# Reading the interface between an antibody Fv and a NIPSNAP protein

The starting design is an antibody Fv that sits against a largely helical face of its target, a NIPSNAP domain-containing protein from Planctomycetota.

Target: MLRSLAAALLFLGLASTVTAADEPSRVFELRTYHTADAKLVDLHKRFRDHTCELLKKHGAELVGFWTPLDEKDGKSKTLIYLVAYPNREAAAATWKAFGEDPAWQKAKAESEINGRLVEKVDSVYLEPTDYSAMK

Starting design: VH: EVQLVESGGGLVQPGGSLRLSCAASGFDLKYAEMHWVRQAPGQGLEWVAYIHPVKKKTSYADSVKGRFTISADTSKNTAYLQMNSLRAEDTAVYYCARDLYVGELSSEDIAVEYWGQGTLVTVSS VL: DIQMTQSPSSLSASVGDRVTITCRASQSIDNGVAWYQQKPGKAPKLLIYSDDKLLSGVPSRFSGSRSGTDFTLTISSLQPEDFATYYCQQGDSDTYRLTFGQGTKVEIK

Predicted complex (target, then binder):
């Protein structure tokens, strides 16, 4: 029987059991690139050779990259990817530092000598739901 | 730190010529998108010219096309505006400026983030 | 070229007022609009790009929006340092040409 220590703990048994607050979840950004005509292959090459490395260098966590399955959804001209950050402020800092990186400025300029690769970028910031496996 | 410093402004007679310089630091001009923008006394901003050195692209406002030439010497990290056949309406403060870089912009917007202090050109007899 | 028409050309306002400046494009455009602030004797300062995105360091009282060919800069609660001239601007990398609105001067009432 825990006589002395258990009694002291029992007497101090008003120590609250604090339910741990939910950890702050990461912020996610869903980005959709719409390429210029016939530029998706070049965009993939720029991502493989430069963009992925440079985004990670500046604090982005690259979650995944997709293309649509069906042409009605833009299969031939669309790149979709998901990025995670600690918070919205970190996301803004990542994109600013990425844009000002001399290696990125060079890669973008050289890959676009024969025209722009990207016509439009859609961006949506997301927070995980409580049932998401990814948080 | 990005800096742009214009020089070469001054007083010139109508029909004369002048060359403006824009010394850039903090980035490699070779890969940059640069503009000249002017502002006549008491008036608004008027875009004048654009250059992208590695793409070898230039464009000009209709009001200056054929008279003005934008160029760059990437070995000196300096852009230029050669102004010929100057007119009284060319009197303005001339700014050089660099495009905004914040990753990929949506639908190819152009926004201008860095500006020099400006150099005054006065075209008067 | 696309013309950008700002309204009003000037306005008077008091500290704390909500201020709205409108810029209208002469035709439909797909690309976004930028907004600049300029104080006398100074170079312009970029505030907003791509219609509604604030440049780092720009106060959250500034906002931008788009409806059709109308683009709006709003200052939710005017501060003493906001008395300046404001310009809208469009341009894209297809044409490599820019067009500014004629400006809106915001003056202290």

All structures and binding changes here come from computation, not measurement. Numbering is sequential along each chain. Binder residues are labelled heavy or light, and all others belong to the target.

CDR-H1 and CDR-H2 lie along the helix carrying Ala109. CDR-H3 forms salt bridges with Arg46, Lys96 and Glu100, and light Asp94 pairs with Arg116. Each variant is built on and compared with the current lead, initially this design.

## CDR-H3 and its neighbours

Heavy S107L+Y114K replaces a serine that grazes Glu119 and Lys120 and a tyrosine that brushes Lys96 and Glu100. The prediction, in summary: a large setback. No reliable pose emerges, so contacts cannot explain it.

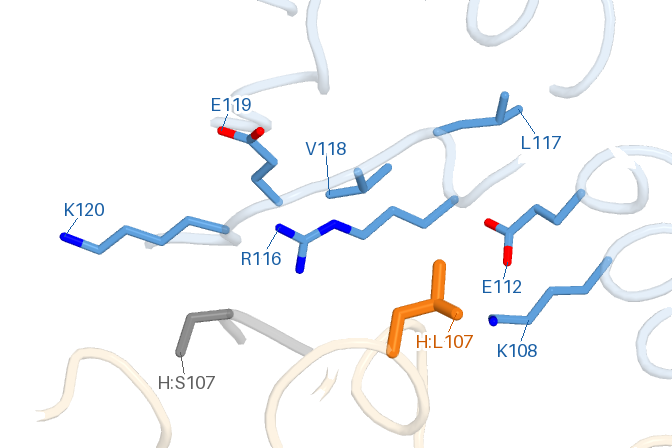
Heavy S107L is laid onto the earlier pose near Arg116, Glu119 and Lys120, with the old side chain gray, the new one orange and target residues blue. Here and below, any dashes link polar atoms that lie close in one sampled model; the discussion ignores those that don't recur across predictions.

Heavy Y31F+L105F alters a tyrosine that rests on Lys106, Ala109 and Glu110, hydrogen bonding to the last, and a leucine that just reaches Val121. The modelled grip loosens greatly. Heavy Phe31 contacts Gln105, Lys106 and Ala109 but leaves Glu110, heavy Phe105 presses against Val121, and heavy Tyr114 gains a hydrogen bond to Glu100. The missing hydroxyl may matter, although the edits are not separated.

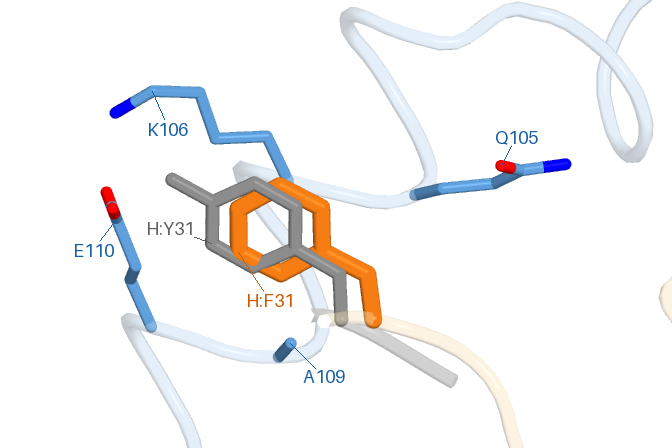
Heavy Y31F is shown with Gln105, Lys106, Ala109 and Glu110.

Heavy L105F + light S93P changes residues in faint contact with Val121 and Arg116, respectively. With these edits, engagement will likely be preserved. Heavy Phe105 only skims Arg31 and Val121, while Arg116 gains a hydrogen bond from the light Pro93 backbone and a salt bridge with heavy Glu108. Since phenylalanine is tolerated here, suspicion for the previous loss falls on heavy Y31F. The starting design remains the current lead.

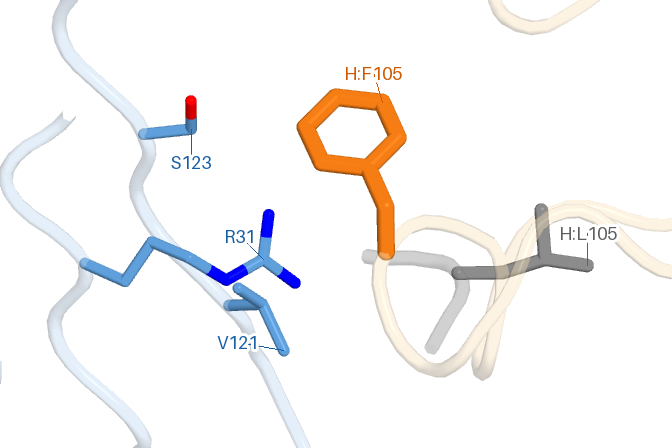
Heavy L105F is shown with Arg31, Val121 and Ser123.

## The Ala109 helix and the Arg116 loop

Heavy V54Y+E108L replaces a valine lying on Ala109 and Ile113 and a glutamate lying against Arg116. The variant shows improved predicted binding and becomes the current lead. Heavy Tyr54 extends to Glu110, heavy Leu108 stays on Arg116, and heavy Lys55 reaches Ile113. Heavy Ser106 hydrogen bonds to the Glu119 backbone, and heavy Ser107 to Arg116. Broader coverage of the helix plausibly contributes. Heavy Tyr31 loses Glu110 altogether, so that hydrogen bond appears dispensable here.

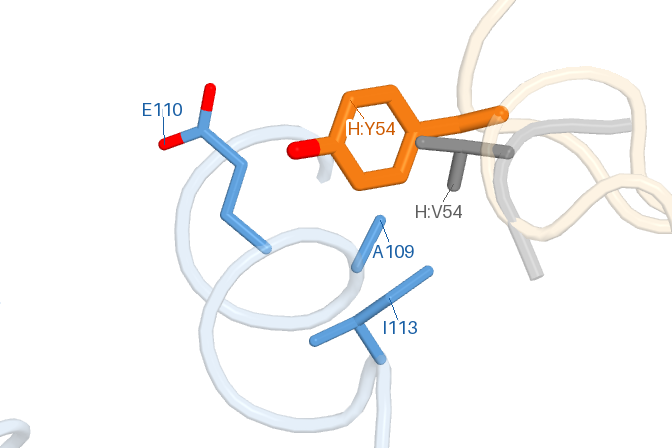
Heavy V54Y is shown with Ala109, Glu110 and Ile113.

Heavy Y31L+L108T swaps out the tyrosine now covering Gln105, Lys106 and Ala109 and the leucine on Arg116. The computed verdict: a setback. Heavy Leu31 gives up Ala109, heavy Thr108 keeps Arg116, and heavy Tyr101 picks up Glu100. Both replacements are smaller and may bury less surface.

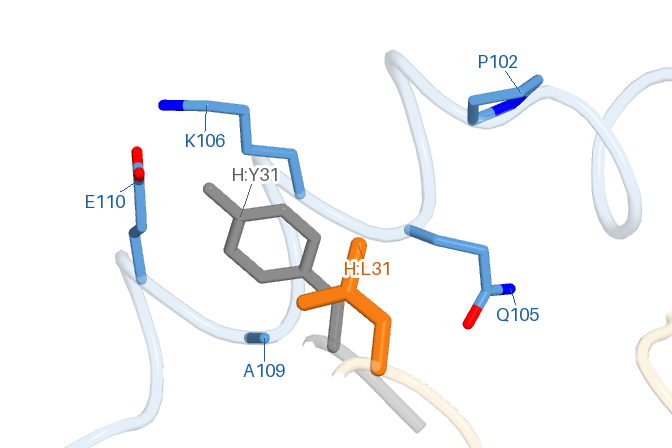
Heavy Y31L is shown with nearby residues including Gln105, Lys106 and Ala109.

Heavy Y31V + light D94E alters that same tyrosine and the aspartate paired with Arg116. The predicted grip becomes much looser. Heavy Val31 keeps all three partners, light Glu94 keeps the salt bridge, and heavy Leu108 gains Glu119, but heavy Ser106 and heavy Ser107 lose their hydrogen bonds. The longer acid may crowd the loop, or valine may substitute poorly for a broad ring.

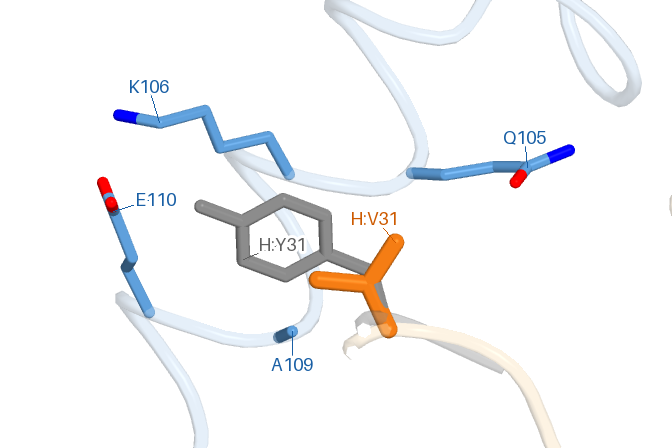
Heavy Y31V is shown with Gln105, Lys106, Ala109 and Glu110.

## CDR-H2 and the middle of CDR-H3

Heavy K55L+V102I replaces a lysine that lies on Ile113 and forms a salt bridge with Glu112, plus a valine that grazes Trp95 and Lys96. Engagement will likely be enhanced, and both edits join the current lead. Heavy Leu55 keeps only Ile113, while heavy Ile102 settles against Trp95 and Lys96. The salt bridge and both serine hydrogen bonds disappear, suggesting that nonpolar contact can compensate for them, though neither edit can be credited alone.

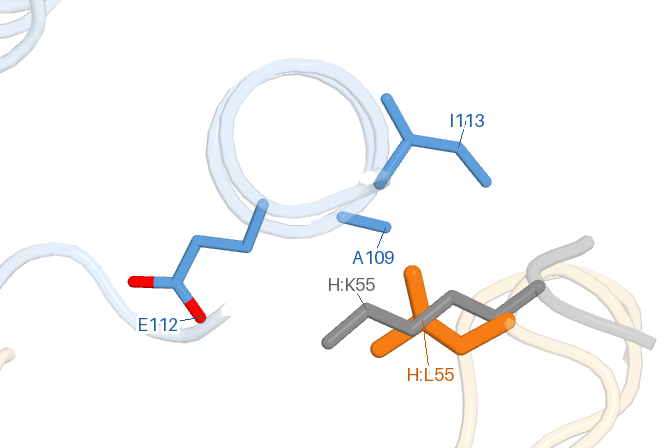
Heavy K55L is shown with Ala109, Glu112 and Ile113.

Heavy S106A removes the hydroxyl from a serine lightly touching Lys120 and Val121. The variant shows essentially unchanged predicted binding and is not kept. Heavy Ala106 just brushes Val121, so the hydroxyl probably adds little in this design.

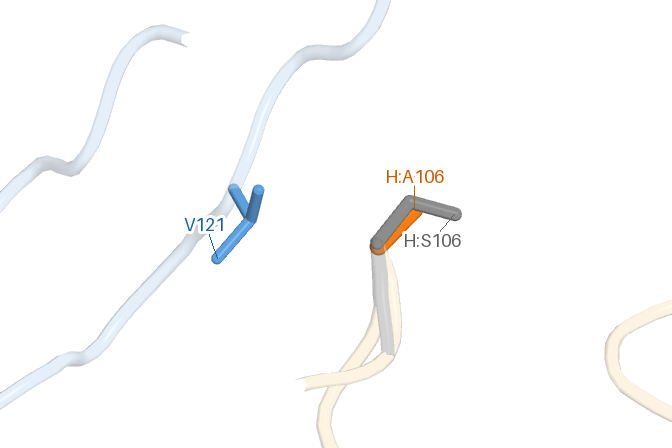
Heavy S106A is shown with Val121.

Heavy H52F+Y54D changes a histidine at the edge of Ala109 and the tyrosine spanning Ala109, Glu110 and Ile113. In summary, a large predicted setback. The variant has no dependable pose. Aspartate would shrink the contact and put negative charge near Glu110, but losing the histidine could matter as much.

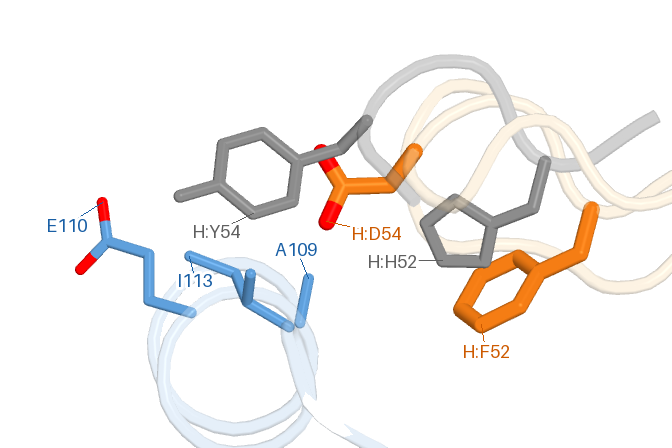
Heavy H52F+Y54D is shown with Ala109, Glu110 and Ile113.

Heavy I102E puts an acid in place of the isoleucine on Trp95 and Lys96. The modelled grip stays about as it was, and the current lead stands. Heavy Glu102 makes only glancing contact with Ala92, Trp95 and Lys96. Close nonpolar packing here seems optional, or attraction to Lys96 offsets its loss.

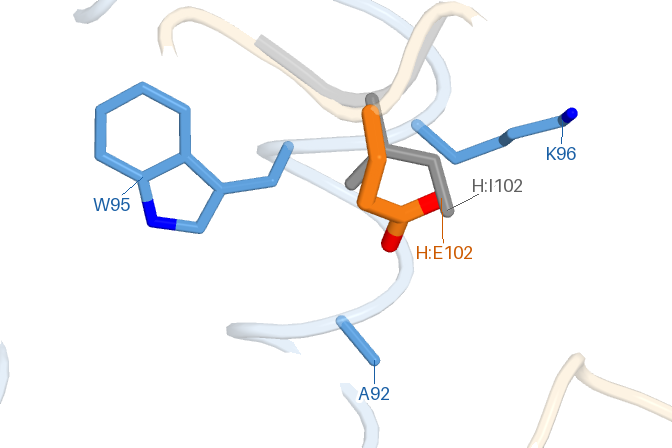
Heavy I102E is shown with Ala92, Trp95 and Lys96.

Heavy L55I+R98L replaces the leucine on Ile113 and the arginine paired with Glu100. If the binder takes these on, engagement is expected to be preserved, so neither is carried forward. Heavy Ile55 holds Ile113, while heavy Leu98 has no stable partner. Heavy Leu100 gains Glu100, heavy Glu104 gains Phe98, heavy Tyr101 trades Gly99 and Gln105 for Lys96, and heavy Ile102 loses Trp95. This repacking may make up for the salt bridge.

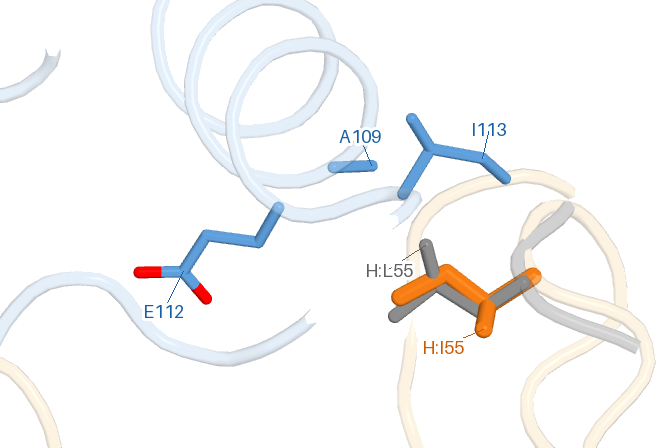
Heavy L55I is shown with Ala109, Glu112 and Ile113.

Heavy H52I changes only the histidine that skims Ala109. The variant shows sharply reduced predicted binding. Heavy Ile52 makes no lasting target contact, and heavy Glu33 gains a salt bridge with Lys108. These contacts do not explain such a loss; perhaps the histidine supports the shape of the surrounding loops.

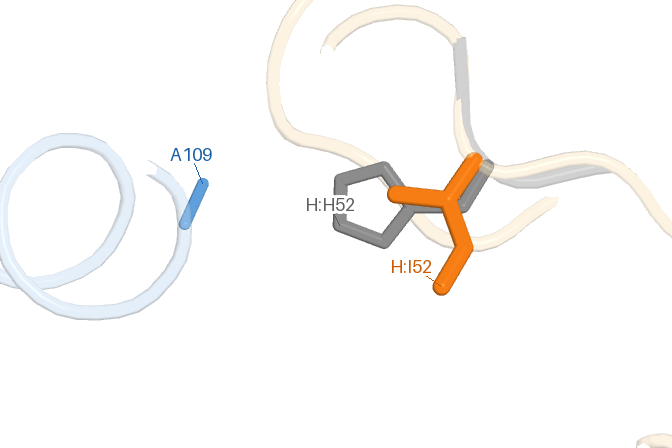
Heavy H52I is shown with Ala109.

## Around Gln105 and Glu100

Heavy Y101H+E104M replaces a tyrosine on Gly99 and Gln105 and a glutamate that lies against Tyr33 and Trp104, pairs with Arg46 and hydrogen bonds to Arg31 through its backbone. The predicted result: a setback. Heavy His101 scarcely reaches Gly99 and heavy Met104 finds no steady partner. Lost packing and charge pairing probably outweigh both any relief from nearby Glu112 and new hydrogen bonds from heavy Tyr114 to Lys96 and Glu100.

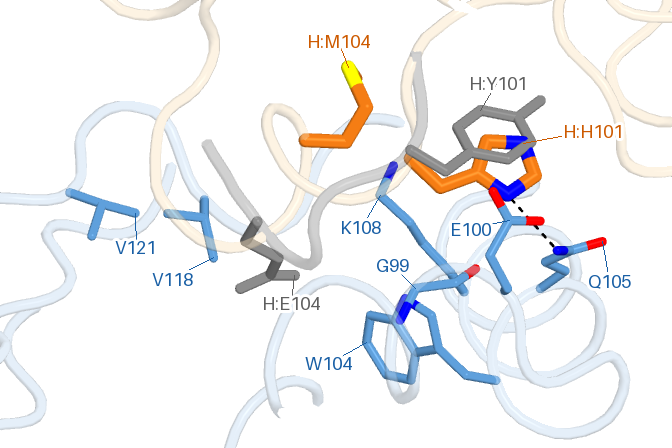
Heavy Y101H+E104M is shown with residues including Gly99, Trp104 and Gln105.

Heavy A32V enlarges an alanine with no consistent target contact. The modelled grip tightens, making this the current lead. Heavy Val32 now rests against Gln105, probably filling spare room beside the helix, although heavy Glu104 loses its backbone hydrogen bond to Arg31.

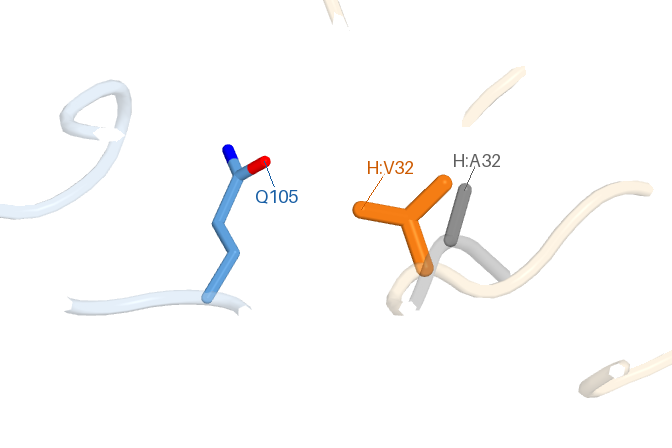
Heavy A32V is shown with Gln105.

Heavy L55F+R98Y puts aromatic rings in place of the leucine on Ile113 and the arginine paired with Glu100. Engagement will likely be impaired. Heavy Phe55 spreads across Ala109, Glu112 and Ile113, heavy Tyr98 finds no stable partner, and the pose shifts. CDR-H3 gains some contacts, but heavy Tyr101 leaves Gln105 and heavy Ile102 leaves Trp95 and Lys96. The added bulk may push the loop out of place.

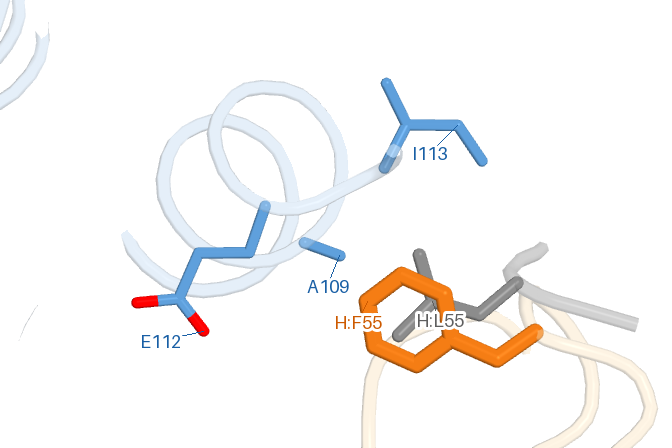
Heavy L55F is shown with Ala109, Glu112 and Ile113.

## The whole interface

The best design carries heavy A32V+V54Y+K55L+V102I+E108L and is predicted to bind far better than the start, with a confidently modelled interface.

Final design: VH: EVQLVESGGGLVQPGGSLRLSCAASGFDLKYVEMHWVRQAPGQGLEWVAYIHPYLKKTSYADSVKGRFTISADTSKNTAYLQMNSLRAEDTAVYYCARDLYIGELSSLDIAVEYWGQGTLVTVSS VL: DIQMTQSPSSLSASVGDRVTITCRASQSIDNGVAWYQQKPGKAPKLLIYSDDKLLSGVPSRFSGSRSGTDFTLTISSLQPEDFATYYCQQGDSDTYRLTFGQGTKVEIK

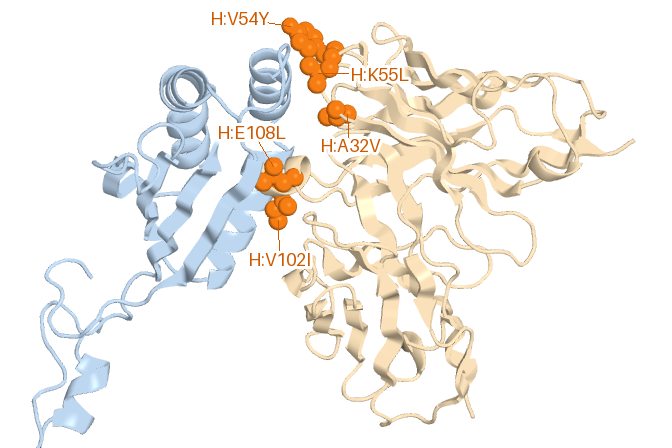
The final complex shows the target in pale blue, the binder in pale orange and the side chains changed from the start as orange spheres.

The predictions favor covering the target from Gln105 to Ile113 with tyrosines at heavy 31 and 54, valine at heavy 32 and a medium aliphatic side chain at heavy 55. Only the valine's benefit is isolated by a single edit.

In CDR-H3, the favored design keeps heavy Tyr101 on Gly99 and Gln105, and heavy Glu104 paired with Arg46 amid Tyr33, Trp104, Val118 and Val121. Heavy Gly103 hydrogen bonds backbone to backbone with Trp95, and heavy Leu108 covers Val118 through Val121. Heavy Arg98, heavy Glu113 and light Asp94 supply further salt bridges, although the first appears replaceable. Heavy 102 and 106 also tolerate some change.

The predictions argue against replacing heavy His52, however slight its contact, or heavy Tyr31. On the evidence of paired edits, they also discourage an acid at heavy 54, rings at both heavy 55 and 98, heavy S107L+Y114K, and giving up heavy Tyr101 and heavy Glu104 together.